# Reading an antibody interface with the UPF0250 protein CMP95_11285

The starting design was an antibody Fv placed against CMP95_11285, a UPF0250 protein from Gammaproteobacteria. All structures and changes in binding were predicted by computation, and none was checked by measurement.

Target sequence: MNNRIPLENLKIQFPCEYPIKVIGTTSPKFFMTVMQILLKYDPSLSLAKTSERMSREGKYTSITFQFFAQGEQQLKSMFAELKNCSMVRLVL

Starting design: VH: QVQLVQSGAEVKKPGSSVKVSCKASGGTFSTSLMSWVRQAPGQGLEYLGWIIPAGDYTKYNEKFKGRVTITADKSTSTAYMELSSLRSEDTAVYYCARIDINEELDSLDFYWGQGTMVTVSS VL: DVVMTQSPLSLPVTLGQPASISCRSSQSLLDDKGNNELYWFQQRPGQSPRRLIYKGSDRSSGVPDRFSGSGSGTDFTLKISRVEAEDVGVYYCMQAMRDIMTFGQGTKLEIK

The predicted pose of the binder on its target:
Amino acid sequence: MNNRIPLENLKIQFPCEYPIKVIGTTSPKFFMTVMQILLKYDPSLSLAKTSERMSREGKYTSITFQFFAQGEQQLKSMFAELKNCSMVRLVL
Amino acid sequence: QVQLVQSGAEVKKPGSSVKVSCKASGGTFSTSLMSWVRQAPGQGLEYLGWIIPAGDYTKYNEKFKGRVTITADKSTSTAYMELSSLRSEDTAVYYCARIDINEELDSLDFYWGQGTMVTVSS
Amino acid sequence: DVVMTQSPLSLPVTLGQPASISCRSSQSLLDDKGNNELYWFQQRPGQSPRRLIYKGSDRSSGVPDRFSGSGSGTDFTLKISRVEAEDVGVYYCMQAMRDIMTFGQGTKLEIK
């Protein structure tokens, strides 16, 4: 299990490819909502480099996206929007 | 107003493939969930899988894994379902169904195509 | 896989009488917010399916109030308080709690 370094403790040079891990309740709504938000902040998003895991019982899904981050405020705004979604449990 | 128009009926031989199209109008195609459901004569509804056209993100029913491929063309707002290695048991009406999130109701809205009859006979 | 089991599969009903359809899920359909991810669809003869009920109990717009959904978790019921001729068709429950949605077998409602 990899823990991400908190954003405020990491010197990030923008622009960069930033791995975003989103964990939420497995459902069509989760997949649709996460995709809508990520594309809003990164219209170039590609799933070619994504990875995905389900919990043992299939109730939760973890998806890691390679997100093109252009700045700290863009990233913070995207995190905030993801964290407000009802189906999203964690954003790392 | 969301509308889905599917391609016409098809007659196929066992062992061949079929590709059904579903053209969507109204709403935002790229972030909708475009899905496929089939219904054999006198039988119930059976989910095949879906695609979110943005990013070509797909999920498939394991029963059809290896035989079904779902794709989308964002420039024409058209989803496709291709079923290979056809058998007589694949004779069915194939529906596309667009699913949107209704944020106010915290639910899913469903929009259905008219259905495409696929007949597999020797 | 989430298995959805309906009963009865065939439901002949006299006009004006109530009808009741049971749907059981092999897994709980309660999400983390306490919503049931359970939908009921009606398919009239020769037509595409139409959503009747969402969240297990909430009627879709335009659905007459003689239709009601109830239940939670694994056990759900669709009731028609007074069956009309236009209610003929097949009724399906469907779960949206996993990545692939699954339907019950369907209940064919006919007028005796």

Residues are numbered sequentially along each chain. The heavy chain's CDR-H2 loop covered a hydrophobic helical face, with heavy Trp50, Ile52, Tyr57 and Lys59 gathered around target Phe31. In CDR-H3, heavy Asp106 and Leu108 met target Lys29. The light chain lay alongside, where light Asp32 hydrogen-bonded to target Thr25 and formed a salt bridge with target Arg89.

Each round applied mutations to the baseline, meaning the best design up to that point, and was judged against it.

## Round 1

Heavy Ser107 to Phe was paired with light Glu37 to Asp. Both original residues only grazed target Lys29.

Predicted affinity fell, and the baseline stood. Light Asp37 formed a salt bridge with that lysine, but heavy Phe107 found no real packing, and heavy Tyr57 lost target Leu47. The ring may have added bulk without benefit, though either mutation could have been responsible.

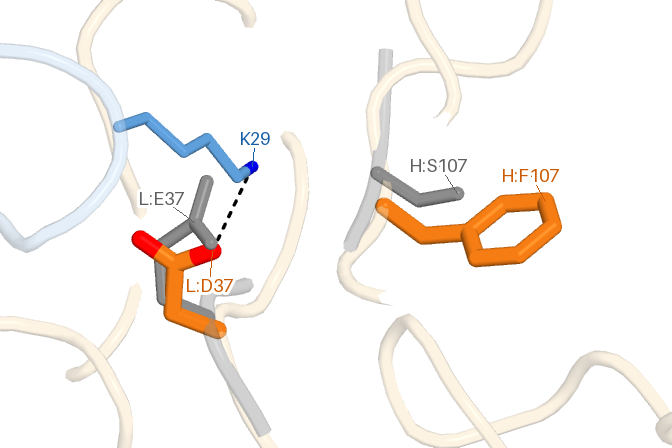
Heavy Ser107 to Phe and light Glu37 to Asp near target Lys29, with old side chains gray, new ones orange and target residues blue. The close-ups each come from a single predicted structure, whose polar contacts are dashed; only those that persist from model to model count as bonds in the text.

## Round 2

Heavy Thr31 to Lys changed a CDR-H1 residue that rested against target Gln36.

Predicted affinity was about the same, so threonine stayed. A backbone hydrogen bond to target Gln36 replaced the packing, which suggests a roughly even trade.

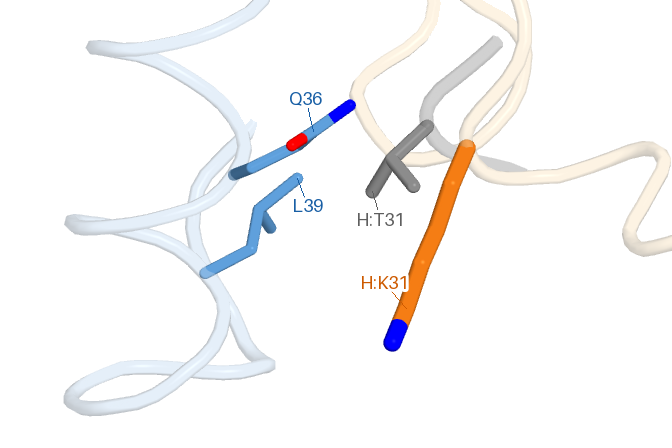
Heavy Thr31 to Lys, with target Gln36 and Leu39.

## Round 3

Heavy Leu33 to Met altered a CDR-H1 side chain lying against target Pro28 and Met32.

The modelled interaction got stronger, and this variant became the baseline. Methionine kept both contacts, while heavy Leu108 reached target Pro28 and light Lys33 hydrogen-bonded to target Ser86. A flexible, unbranched side chain probably fitted this nonpolar surface more easily.

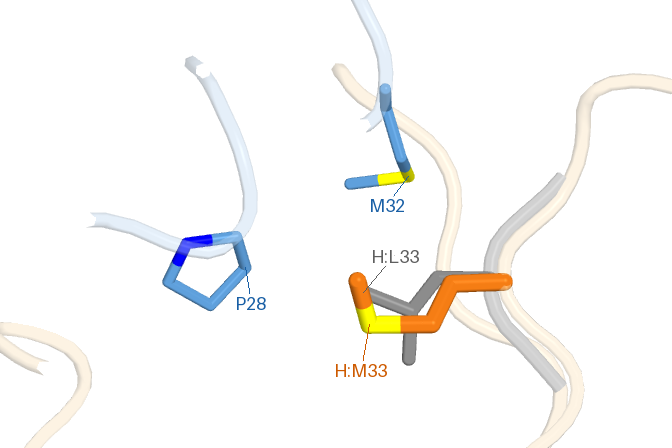
Heavy Leu33 to Met, with target Pro28 and Met32.

## Round 4

Heavy Thr31 to Ser came with heavy Lys59 to Arg. The threonine had touched target Gln36, and the lysine had leaned on target Phe31 while pairing with target Glu52.

Predicted affinity was much lower, and both were dropped. The replacements kept those contacts, although heavy Leu108 lost target Pro28. The contacts do not explain so large a fall.

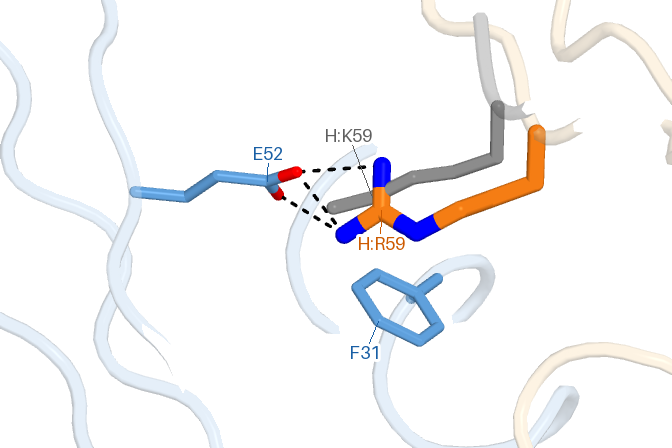
Heavy Lys59 to Arg, with target Phe31 and Glu52.

## Round 5

The mutations were heavy Gly55 to Asn and heavy Asp106 to Ile. The glycine, in CDR-H2, had brushed target Met35, Leu39 and Leu47. The aspartate had held target Lys29 through a salt bridge and a backbone hydrogen bond.

The modelled interaction got far weaker, leaving the baseline unchanged. Heavy Asn55 met target Ser46 and bonded backbone to backbone with target Leu47. Heavy Ile106 kept the hydrogen bond but had no charge for the salt bridge, a loss that plausibly outweighed those gains.

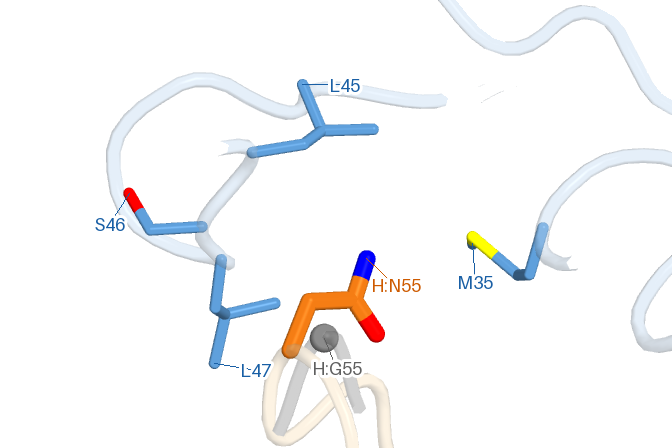
Heavy Gly55 to Asn, with target Met35, Leu45, Ser46 and Leu47.

## Round 6

Heavy Ile52 to Trp was combined with heavy Tyr57 to Leu. The isoleucine had covered target Phe31, Met32 and Met35. The tyrosine had contacted target Phe31, Met35, Leu47 and Ile63 and hydrogen-bonded to target Glu52.

By the model, the variant was far less likely to bind, and it was discarded. It could not be placed reliably on the target, so its contacts are unknown. Enlarging one side chain while shrinking its neighbour may have spoiled the fit.

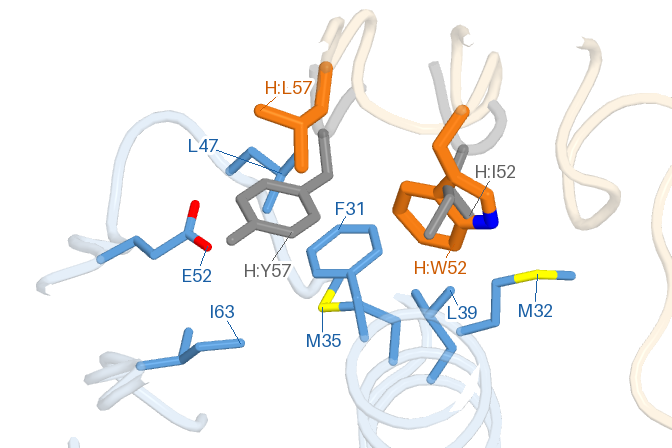
Heavy Ile52 to Trp and Tyr57 to Leu, with target residues including Phe31, Met32, Met35 and Glu52.

## Round 7

Heavy Asp56 to Ser, in CDR-H2, accompanied light Met97 to Val, in CDR-L3. The old residues had skimmed target Leu47 and Thr26, respectively.

Predicted affinity rose, and both entered the baseline. Heavy Ser56 made no lasting contact, light Val97 grazed target Thr26 and Ser27, and light Asp32 gained packing against target Thr25. The loops may have settled better, but the contacts single out neither mutation.

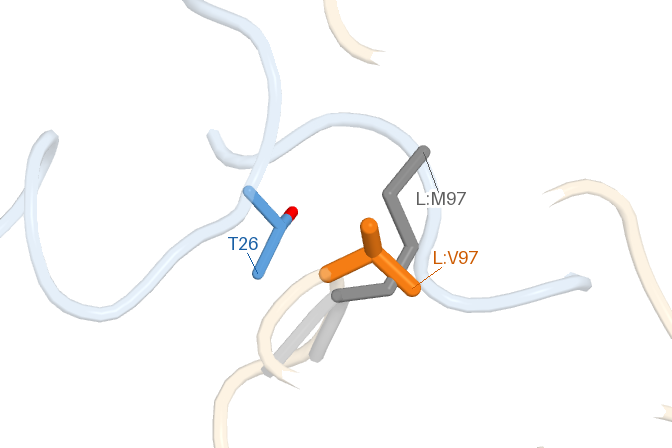
Light Met97 to Val, with target Thr26.

## Round 8

Heavy Trp50 to Tyr replaced a ring that lay against target Phe31.

The mutation was expected to hurt binding and was not kept. Tyrosine scarcely reached that phenylalanine, and heavy Ala54, Tyr57 and Lys59 lost their packing against target Leu39, Leu47 and Phe31, respectively. The larger indole probably helped seat the whole loop.

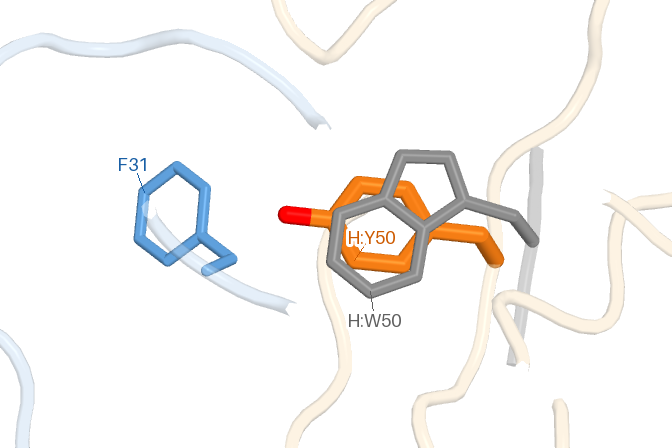
Heavy Trp50 to Tyr, with target Phe31.

## Round 9

Heavy Gly55 to Pro was joined by heavy Ser56 to Asp, which restored the starting residue there. The glycine had lightly touched target Met35 and Leu47, while the serine had no steady partner.

Predicted affinity was higher, and the pair was carried forward. Proline nestled against target Met35, Leu39, Leu45 and Leu47, although heavy Ala54 lost target Leu39. The aspartate only brushed target Leu47. Filling a hydrophobic patch and stiffening the loop is a plausible explanation, but proline was not tested alone.

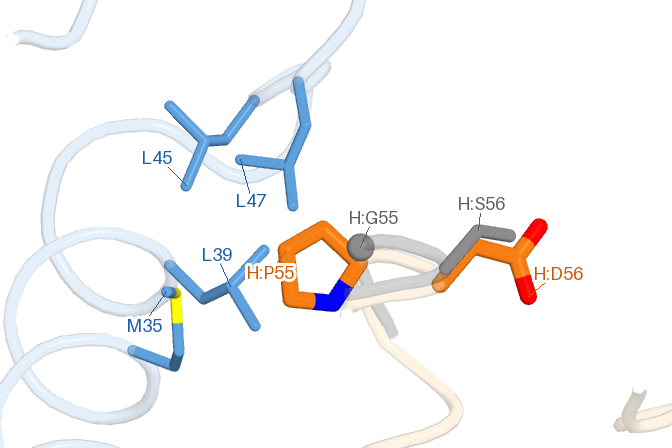
Heavy Gly55 to Pro and Ser56 to Asp, with target Met35, Leu39, Leu45 and Leu47.

## Round 10

This round combined heavy Asp56 to Ile with heavy Asp106 to Pro. The first aspartate had grazed target Leu47, and the second had made the salt bridge and backbone hydrogen bond to target Lys29.

Predicted affinity fell sharply, so the baseline stood. Heavy Ile56 stayed marginal, while heavy Pro106 lost both bonds. Proline has neither a charge nor a backbone NH, which may account for the fall.

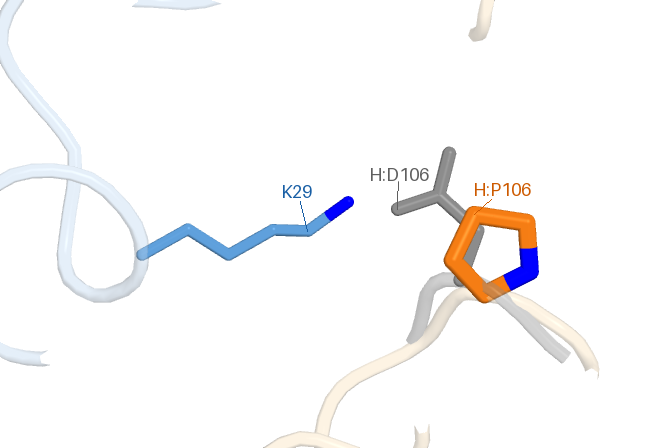
Heavy Asp106 to Pro, with target Lys29.

## Round 11

Heavy Lys59 to Asn was tried with light Lys33 to Tyr. The heavy lysine had engaged target Phe31 and Glu52, and the light one, in CDR-L1, had rested on target Ser86.

The modelled interaction got much weaker, and neither was retained. Light Tyr33 kept its packing and hydrogen-bonded to the backbone of target Ser86. Short, neutral heavy Asn59 reached neither former partner, which was probably the greater effect.

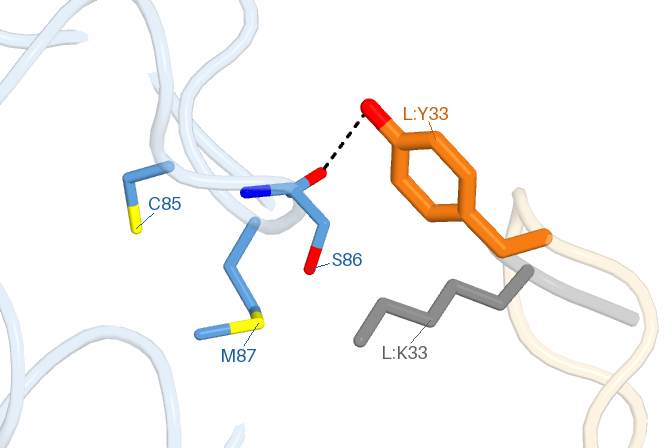
Light Lys33 to Tyr, with target Cys85, Ser86 and Met87.

## Round 12

Heavy Tyr57 to Phe came with heavy Asp106 to Gln. The tyrosine had lain against target Phe31, Met35 and Leu47 and hydrogen-bonded to target Glu52. The aspartate had paired with target Lys29.

Predicted affinity was lower, and the baseline remained. Heavy Phe57 lost target Glu52 and Leu47, while heavy Gln106 kept only the backbone hydrogen bond. The missing hydroxyl, the missing charge or both may have mattered.

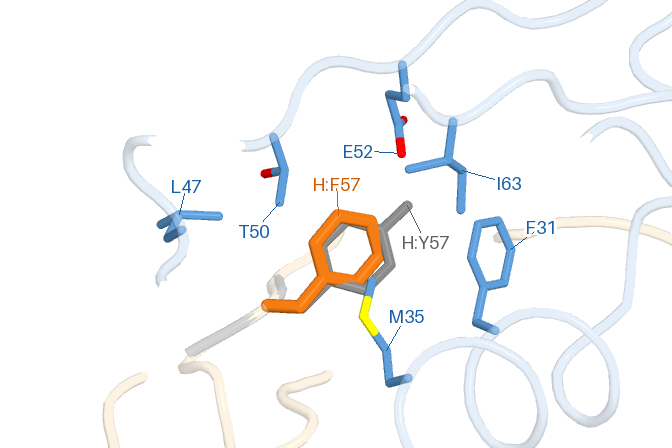
Heavy Tyr57 to Phe, with target residues including Phe31, Met35, Leu47 and Glu52.

## Round 13

Heavy Leu108 to Lys was paired with light Glu37 to Asp. The leucine had covered target Pro28 and Lys29, and in this baseline the glutamate formed a salt bridge with target Lys29.

The pair was expected to hurt binding badly and was dropped. Both positions largely disengaged, and heavy Asp106 lost its backbone hydrogen bond. A new positive charge beside the target lysine, together with a shorter acid, likely disrupted this site.

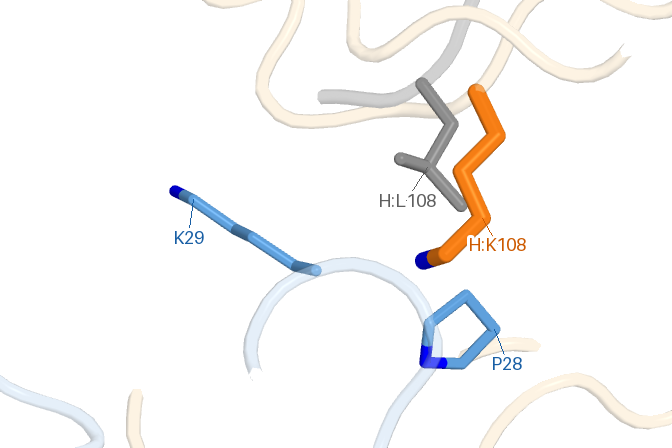
Heavy Leu108 to Lys, with target Pro28 and Lys29.

## Round 14

Heavy Ile99 to Val, in CDR-H3, accompanied light Asp31 to Gln, in CDR-L1. The originals had just reached target Met32 and Lys29, respectively.

Predicted affinity hardly moved, and the baseline was kept. Valine still grazed target Met32, while glutamine brushed target Thr25 and Thr26. These peripheral positions seemed to tolerate the exchange.

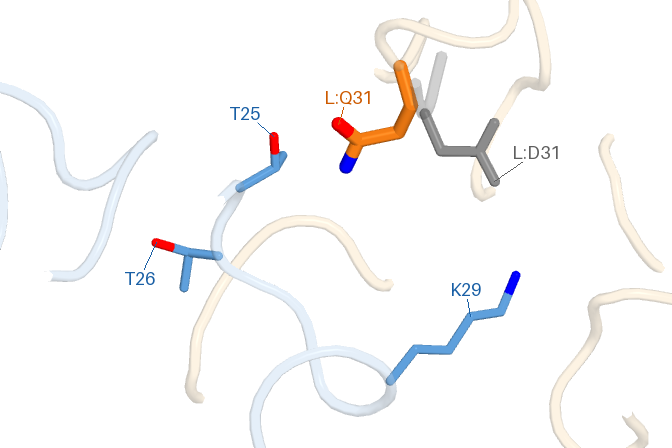
Light Asp31 to Gln, with target Thr25, Thr26 and Lys29.

## Round 15

Heavy Tyr57 to Ser was combined with light Asp31 to Glu. The tyrosine had engaged target Phe31, Met35, Leu47 and Glu52, whereas the aspartate had only skimmed target Lys29.

Predicted affinity fell steeply, and both were discarded. Heavy Ser57 still hydrogen-bonded to target Glu52 but lost the ring's packing, and light Glu31 had no stable contact. This suggests that the hydrogen bond could not stand in for the ring, though the light mutation may also have contributed.

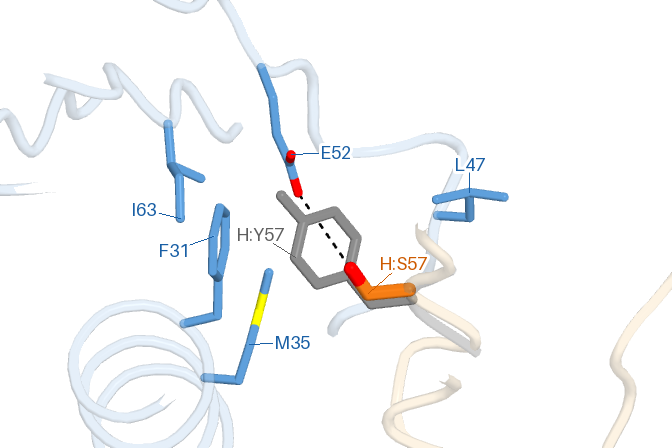
Heavy Tyr57 to Ser, with target Phe31, Met35, Leu47, Glu52 and Ile63.

## What the target wants from a binder

The best design came from round 9 and differed from the start by heavy Leu33 to Met, heavy Gly55 to Pro and light Met97 to Val. Its predicted affinity was far higher than the start's, and its interface was modelled with confidence.

Final design: VH: QVQLVQSGAEVKKPGSSVKVSCKASGGTFSTSMMSWVRQAPGQGLEYLGWIIPAPDYTKYNEKFKGRVTITADKSTSTAYMELSSLRSEDTAVYYCARIDINEELDSLDFYWGQGTMVTVSS VL: DVVMTQSPLSLPVTLGQPASISCRSSQSLLDDKGNNELYWFQQRPGQSPRRLIYKGSDRSSGVPDRFSGSGSGTDFTLKISRVEAEDVGVYYCMQAVRDIMTFGQGTKLEIK

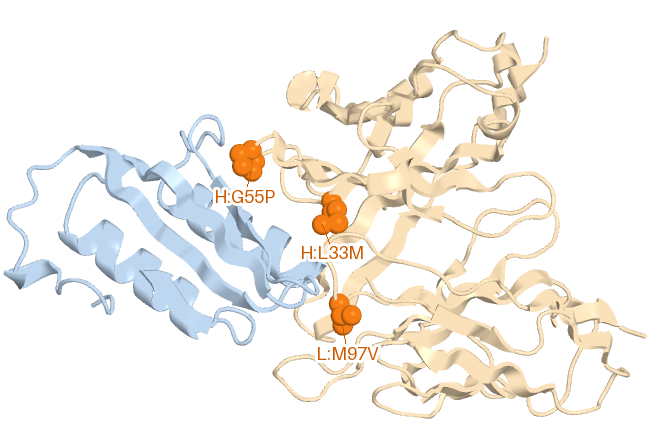
The whole final complex, with the target pale blue, the binder pale orange and side chains that differ from the start as orange spheres.

The predictions favored close hydrophobic cover of the target face from Pro28 to Leu47. That meant flexible methionine at heavy 33, a large indole at heavy 50 and tyrosine at heavy 57, with heavy Ile52 and Pro55 completing the surface. They also favored complementary charges: heavy Lys59 opposite target Glu52, and heavy Asp106 and light Glu37 around target Lys29, beside nonpolar heavy Leu108. Of these preferences, only those at heavy 33 and 50 rested on single mutations.

By the model, the changes to avoid were shrinking the aromatics around target Phe31, removing the salt bridges and placing positive charge beside target Lys29. Even conservative swaps deserved caution, and added contacts elsewhere did not rescue variants that lost these central ones.